# Mutating an antibody against the chaperone NapD

The target is NapD from Betaproteobacteria, a chaperone for periplasmic nitrate reductase. The site is made mostly of β-strands, where hydrophobic and aromatic side chains lie among charged ones.

Target sequence: MNIFSMVIRAVPDHMEDVKAAVLAVPGVELHLEHEGRLIITIEDVPGVRSSDLLKQIQDIPHIASATLAYEYCDEEMPPPPSVKSKKSEERLS

Starting antibody Fv: VH: QVQLVQSGAEVKKPGASVKVSCKAFGYTFTDYPIHWVRQAPGQGLEWVGWILPDRGATNYAQKFQGRVTMTRDTSISTAYMELSRLRSDDTAVYYCARYEILFLKFDIWGQGTMVTVSS VL: DIQMTQSPSSVSASVGDRVTIACRASESTYKELNWYQQRPGKAPQLLIYAADSLESGVPSRFSGSGSGTDFTLTINSLQPEDFATYYCQQAQQQPTTFGGGTKLEIK

Backbone model:
């Protein structure tokens, strides 16, 4: 199971709109919300390409930035509050 | 206070390996990624890779792939970077740095470890 | 990979001067751009994160600006302790990358 860790920054005054839209994306889990920023994870969703999930998030209105922090393969979701990520170089290329 | 303390300077011959330690103080070690960044004498900063202390997951810059190994021991809040098959152009100061993910910044740096590779 | 270009590579200035340092990214980093100060023989220290946010404990004479591909660091009243090398770093995309540095020399 591949897990993507992202930091989402909302345009000021749009945090609740952005949060609601992000949480509607399949496979998303919210881990932290602070000062206009969200730390989320996205796990693989059967039948959906990871690039489509990332594009779906990037297209949400009022996102100021969406940054892929880490990507790794794990059998279990890492526990909050921090960040768990690993990427092989072959997966990046 | 929050700090990263690195092991002391190393002098190595070409072909040897070096293992640098980075001990965390004053915060929960497993909550933050540790990155390694090196700096050759008179040169800029070069990213080597990162480790996630809670899972041990790693990612390395392509030029170090196959020569670098990053590990940690969570019982003593310590990260390690091992670089093998050393050559003279590996001479550098090696830094560990804590990555604060919420703001995407290197907020705490170790003091650096000078590694000199000479015959 | 996002390539970071800093200019100038070095600058000489007097105490009290206003100095600006430029950083340019090969593709947009949005506002995920950080600035570090490195004094001789010391580790880098964070000055600015998210393009224009001042790190706690950093003097207010430091400021950052920009978004997308073009960023600047400004020192508004240069002090003797500002003799250092300055690096930008993009945090938008892995692998994270640094600019080549700008050495600030005090006349």
């Amino acid at each position: 199971m591949n897990i993507f860790s992202m930091v989402i920054r909302a345009v000021p005054d749009h945090m609740e709109d952005v949060k609601a839209a992000v949480l509607a994306v399949p496979g998303v889990e919210l881990h932290l919300e602070h000062e206009g920023r969200l730390i989320i994870t996205i796990e693989d969703v059967p039948g959906v390409r990871s690039s489509d999930l990332l594009k779906q998030i990037q297209d949400i209105p009022h996102i100021a930035s969406a940054t892929l922090a880490y990507e790794y393969c794990d059998e279990e979701m890492p526990p909050p509050p921090s960040v768990k990520s690993k990427k092989s170089e072959e997966r990046l290329s | 206070q929050v700090q990263l303390v690195q092991s002391g300077a190393e002098v190595k011959k070409p072909g040897a390996s070096v293992k640098v330690s980075c001990k965390a103080f004053g915060y929960t070690f497993t909550d933050y990624p540790i990155h390694w960044v090196r700096q050759a004498p008179g040169q800029g900063l070069e990213w080597v890779g990162w480790i996630l202390p809670d899972r041990g997951a790693t990612n390395y810059a392509q030029k170090f792939q196959g020569r670098v190994t990053m590990t940690r021991d969570t019982s003593i809040s310590t990260a390690y970077m091992e670089l093998s098959r050393l050559r003279s152009d590996d001479t550098a100061v090696y830094y560990c740095a804590r990555y604060e993910i919420l703001f995407l910044k290197f907020d705490i740096w170790g003091q650096g470890t000078m590694v000199t590779v000479s015959s | 990979d996002i390539q970071m270009t800093q200019s100038p590579s070095s600058v000489s200035a007097s105490v009290g001067d206003r100095v600006t340092i430029a950083c340019r990214a090969s593709e947009s980093t949005y506002k995920e751009l950080n600035w570090y100060q490195q004094r001789p023989g010391k580790a880098p220290q964070l000055l600015i994160y998210a393009a224009d946010s001042l790190e706690s404990g950093v003097p207010s004479r430091f400021s950052g600006s920009g978004s997308g591909t073009d960023f600047t660091l400004t020192i508004n009243s240069l002090q003797p302790e500002d003799f250092a090398t300055y690096y930008c770093q993009q945090a938008q995309q892995q692998p994270t990358t640094f600019g080549g540095g700008t050495k600030l020399e005090i006349k």

Every structure and outcome here is computed rather than measured, with effects on binding estimated from modelled complexes. Numbering runs sequentially along each chain. Antibody residues are marked heavy or light, and all others belong to NapD. Each mutant is compared with the parent, the best design so far.

## Heavy Ile50 and Tyr103

Isoleucine in place of heavy Trp50, with tyrosine in place of heavy Phe103, is predicted to be severely damaging. In the parent, the CDR-H2 tryptophan rests against Tyr70 and the CDR-H3 phenylalanine against His34, Glu35 and Arg37. The mutant cannot be placed reliably, so neither mutation can be singled out.

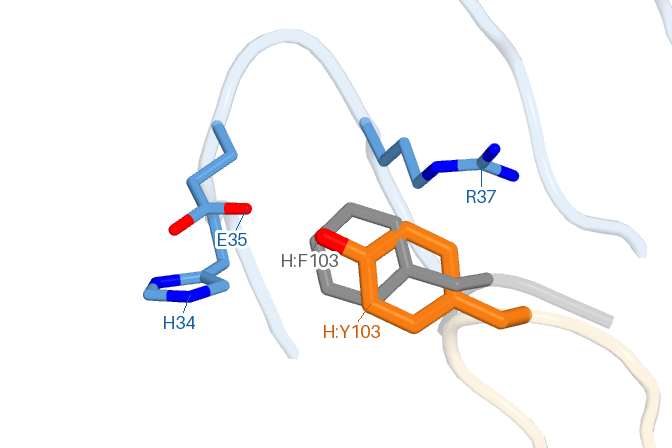
Tyrosine in place of heavy Phe103 near His34, Glu35 and Arg37, with the old side chain gray, the new orange and the target blue. Dashes in these pictures mark polar contacts in a single prediction; only those that persist from model to model count as bonds in the text.

## Heavy Thr55 and Arg99, light Phe30

For threonine in place of heavy Arg55, arginine in place of heavy Tyr99 and phenylalanine in place of light Tyr30, the predicted effect is strongly negative. Originally, heavy Arg55 pairs with Asp74, light Tyr30 touches Ser65, and heavy Tyr99 has no lasting contact. No dependable complex emerges, perhaps partly because threonine cannot form that salt bridge.

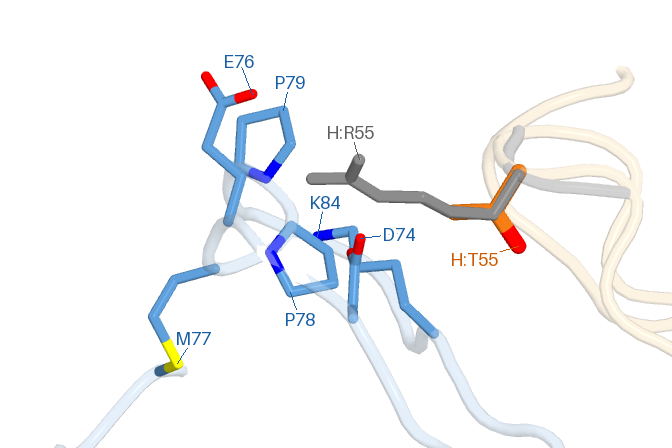
Threonine in place of heavy Arg55, overlaid on the parent's pose near Asp74 and Pro78.

## Heavy Glu54, Leu99 and Met101

Glutamate, leucine and methionine in place of heavy Asp54, Tyr99 and Ile101 are predicted to be damaging. The first two positions make no stable contact before or after. Methionine keeps isoleucine's contact with Tyr70 but loses Val83. The antibody also shifts, separating heavy Phe103 from Glu35 and breaking light Glu32's hydrogen bond to Ser65.

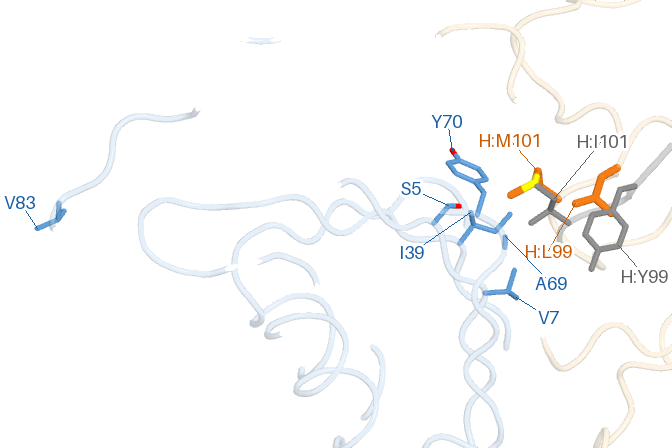
Methionine and leucine in place of heavy Ile101 and Tyr99, near Tyr70 and Val83.

## Heavy Met50 and Lys55

Methionine and lysine in place of heavy Trp50 and Arg55 have a sharply negative predicted effect. No trustworthy model results. Methionine offers Tyr70 no ring, and lysine, though still positive, may pair less well with Asp74.

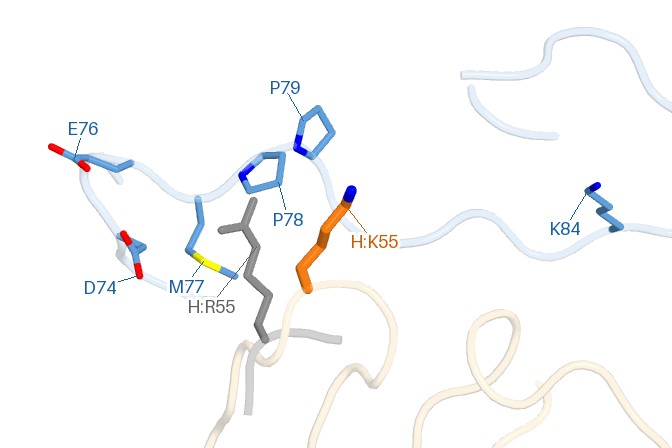
Lysine in place of heavy Arg55, near Asp74 and Pro78.

## Heavy Ile102, light His30 and Glu31

Isoleucine in place of heavy Leu102, with histidine and glutamate in place of light Tyr30 and Lys31, is predicted to be advantageous. Isoleucine preserves the packing against Leu32, His34, Arg37 and Ile39 and the backbone hydrogen bond to Arg37. In CDR-L1, histidine still meets Ser65, while glutamate forms a salt bridge with Arg9, which the like-charged lysine only grazed. This mutant becomes the parent.

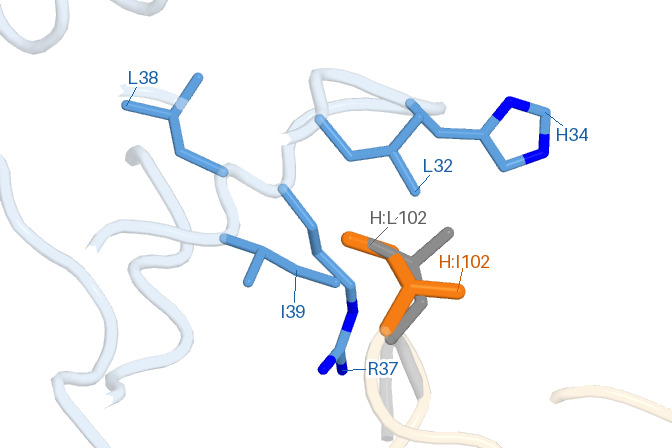
Isoleucine in place of heavy Leu102, near Leu32, His34, Arg37 and Ile39.

## Heavy Phe101, light Phe92

Phenylalanine in place of both heavy Ile101 and light Gln92 is predicted to be highly damaging. The parent's isoleucine lies against Ile39 and Tyr70, and its CDR-L3 glutamine hydrogen-bonds to Thr67 and the Ala66 backbone. The mutant's placement is uncertain, but the rings cannot supply those bonds and may crowd the site.

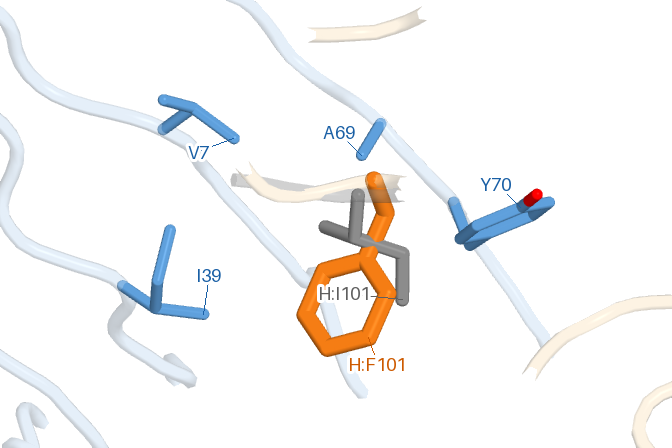
Phenylalanine in place of heavy Ile101, near Ile39 and Tyr70.

## Heavy Met104, light Pro31

With methionine in place of heavy Leu104 and proline in place of light Glu31, the predicted effect is negative. Methionine still covers Val7 and Thr67, while proline touches Arg9 without the salt bridge. Light His30 also loses Ser65, and light Gln92 its bond to Thr67, possibly because proline reshapes CDR-L1.

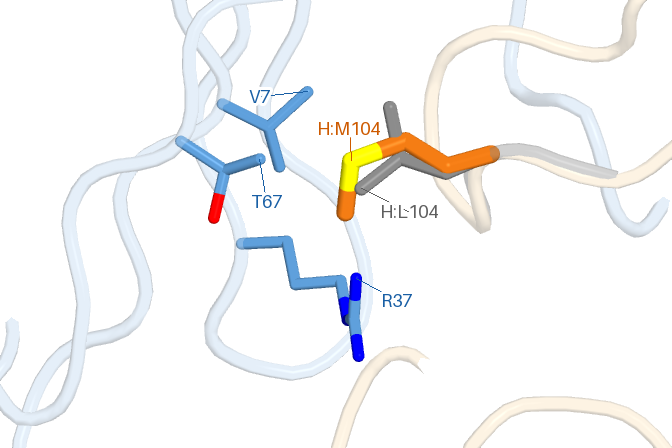
Methionine in place of heavy Leu104 near Val7 and Thr67, with the parent overlaid on the mutant's pose.

## Heavy Leu102, light Lys31

Leucine in place of heavy Ile102 and lysine in place of light Glu31 are predicted to be tolerated, with essentially no change. Leucine makes the same contacts as isoleucine, although the mutant loses light Glu31's salt bridge to Arg9 and heavy Phe103's contact with His34. Only light His30 now differs from the start, suggesting that it underlies the earlier gain, though its contacts do not show why. The parent is kept.

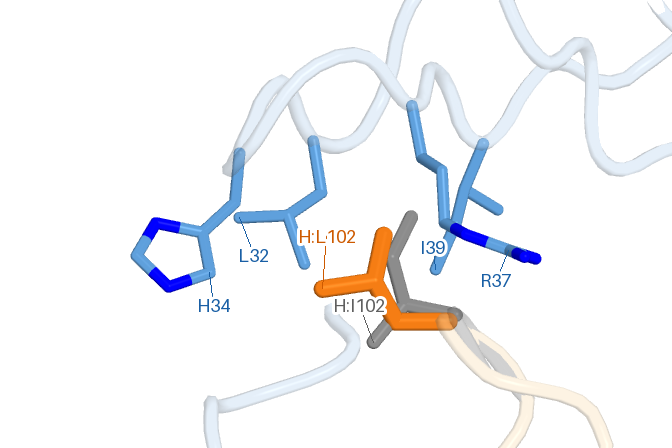
Leucine in place of heavy Ile102 near Leu32 and Ile39, with the parent overlaid on the mutant's pose.

## Heavy Phe99 and Val101

Phenylalanine and valine in place of heavy Tyr99 and Ile101 have a positive predicted effect. Phenylalanine just brushes Ala69, where tyrosine had no persistent contact, and valine keeps Ile39 while releasing Tyr70. Shedding a hydroxyl and a carbon may let CDR-H3 settle more comfortably. Both mutations are carried forward.

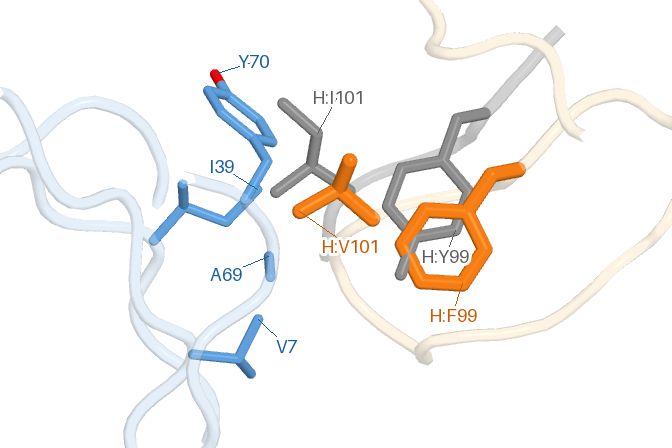
Valine and phenylalanine in place of heavy Ile101 and Tyr99, near Ile39, Ala69 and Tyr70.

## Heavy Ile52 and Tyr55

Isoleucine and tyrosine in place of heavy Leu52 and Arg55 are predicted to be very damaging. Isoleucine retains Tyr70 but loses Tyr72. Tyrosine lies against Tyr72, Met77, Pro78 and Pro79, yet lacks arginine's hydrogen bond to Tyr72 and salt bridge to Asp74. The antibody moves, and heavy Pro33 leaves Tyr70. The added packing apparently cannot repay these losses.

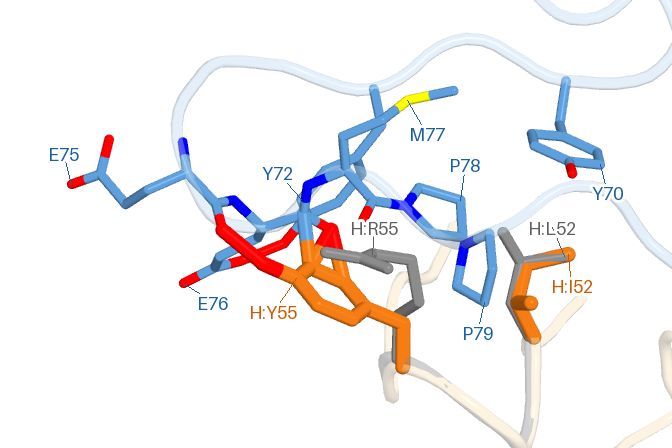
Tyrosine and isoleucine in place of heavy Arg55 and Leu52 near Tyr70, Tyr72 and Pro78, with the parent overlaid on the mutant's pose.

## Heavy Lys32 and Trp103

Lysine and tryptophan in place of heavy Tyr32 and Phe103 are predicted to be advantageous. The CDR-H1 position makes no consistent contact with either residue. Tryptophan meets His34, Glu35 and Arg37 as phenylalanine did, and its broader ring may cover them better, though its contribution is not isolated. Both join the parent.

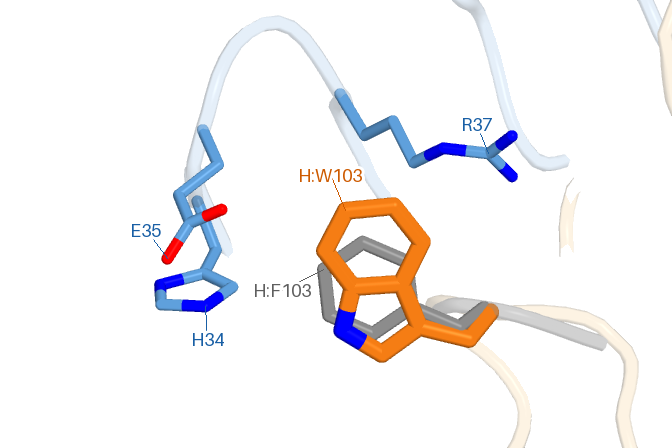
Tryptophan in place of heavy Phe103, near His34, Glu35 and Arg37.

## Heavy Asn103, light Tyr31 and Phe94

Asparagine in place of heavy Trp103, with tyrosine and phenylalanine in place of light Glu31 and Gln94, has a strongly negative predicted effect. Asparagine gives up tryptophan's packing and scarcely reaches Arg37. Tyrosine touches Arg9 without a salt bridge, and phenylalanine trades a hydrogen bond to the Ala69 backbone for packing against Ala69 and Tyr70. The antibody shifts, and heavy Ile102 loses His34.

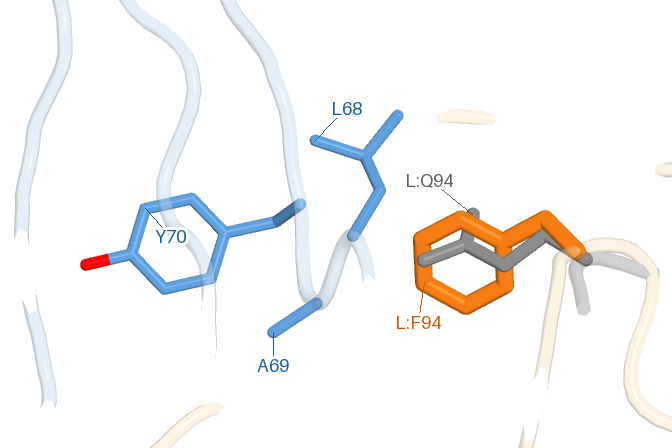
Phenylalanine in place of light Gln94, near Leu68, Ala69 and Tyr70.

## Heavy Phe103, light Leu94

Phenylalanine in place of heavy Trp103 and leucine in place of light Gln94 are predicted to be damaging. The smaller ring keeps the same partners, while leucine only skims Leu68 and Ala69 and cannot replace glutamine's hydrogen bond. Either mutation could account for the decline.

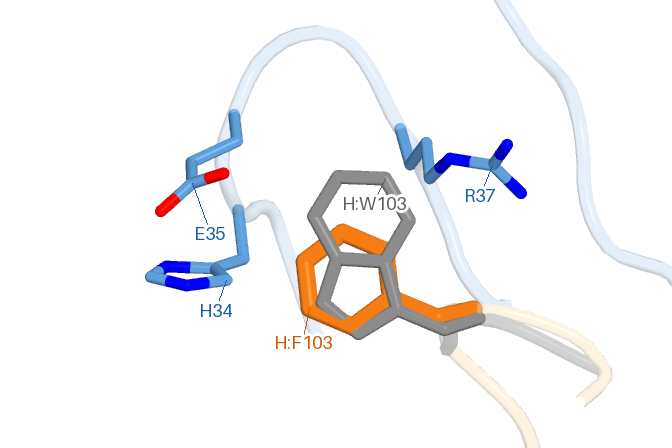
Phenylalanine in place of heavy Trp103, near His34, Glu35 and Arg37.

## Heavy Leu33 and His99

With leucine and histidine in place of heavy Pro33 and Phe99, the predicted effect is negative. Leucine maintains proline's contact with Tyr70, and histidine loses the faint one with Ala69. Such small differences leave the result largely unexplained.

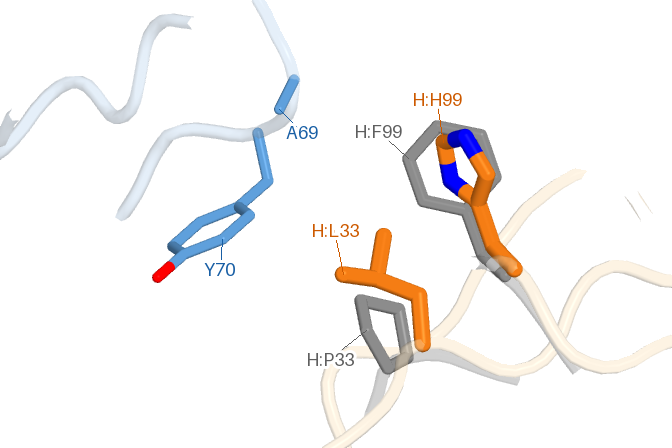
Leucine and histidine in place of heavy Pro33 and Phe99, near Ala69 and Tyr70.

## Heavy Tyr57 and Ile104

Tyrosine and isoleucine in place of heavy Ala57 and Leu104 are predicted to be severely damaging. The parent's alanine sits against Tyr72, and its leucine against Val7 and Thr67. Extra bulk or altered branching might spoil these fits, but there is no reliable model to check.

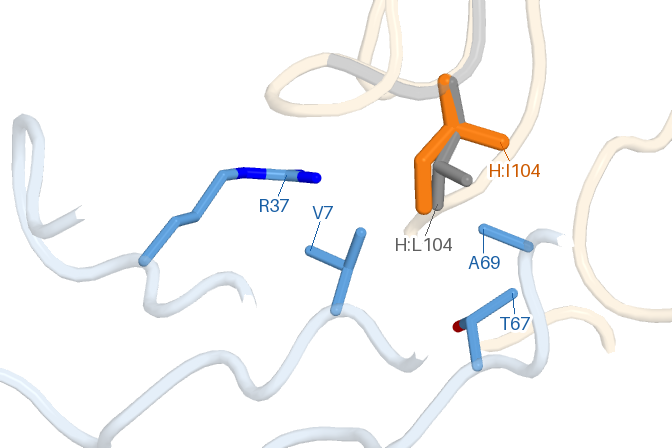
Isoleucine in place of heavy Leu104, overlaid on the parent's pose near Val7 and Thr67.

## Heavy Phe50 and Tyr101

For phenylalanine and tyrosine in place of heavy Trp50 and Val101, the predicted effect is sharply negative. The mutant finds no convincing position on NapD. Phenylalanine may cover Tyr70 less fully, and tyrosine may be too large beside Ile39.

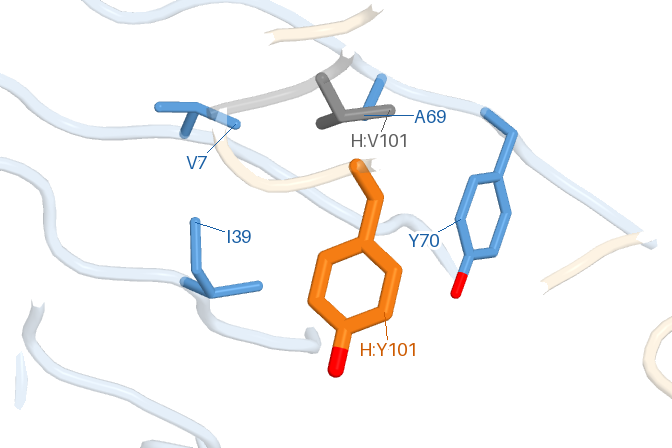
Tyrosine in place of heavy Val101, near Ile39 and Tyr70.

## What NapD wants from a binder

The best design carries heavy Lys32, Phe99, Val101, Ile102 and Trp103 with light His30 and Glu31. It is predicted to be far better than the start, and its interface is modelled with confidence.

Final sequence: VH: QVQLVQSGAEVKKPGASVKVSCKAFGYTFTDKPIHWVRQAPGQGLEWVGWILPDRGATNYAQKFQGRVTMTRDTSISTAYMELSRLRSDDTAVYYCARFEVIWLKFDIWGQGTMVTVSS VL: DIQMTQSPSSVSASVGDRVTIACRASESTHEELNWYQQRPGKAPQLLIYAADSLESGVPSRFSGSGSGTDFTLTINSLQPEDFATYYCQQAQQQPTTFGGGTKLEIK

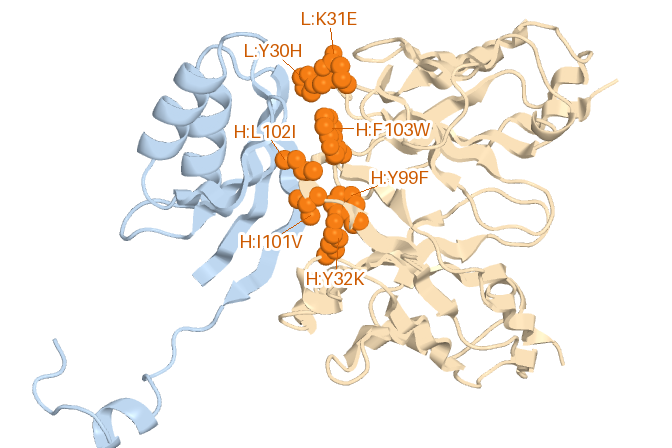
The final complex, with NapD pale blue, the antibody pale orange and side chains that differ from the start as orange spheres.

In CDR-H3, the predictions favor hydrophobic side chains of particular sizes: compact heavy Val101 against Ile39, isoleucine or leucine at heavy 102, a broad ring at heavy 103 over His34, Glu35 and Arg37, and heavy Leu104 against Val7 and Thr67. Around Tyr70 and Tyr72, they favor keeping heavy Pro33, Trp50, Leu52 and Ala57, with heavy Arg55 reaching Asp74.

From the light chain, they favor polar partners: light Glu32 for Arg9 and Arg37, and light Gln92 and Gln94 for the backbone of Ala66 and Ala69. The additional salt bridge from light Glu31 appears dispensable.

The predictions argue against replacing heavy Trp50 or Arg55, putting an aromatic ring at heavy 101, or exchanging those light-chain glutamines for hydrophobic residues. Because the mutations come in combinations, each of these preferences remains an inference.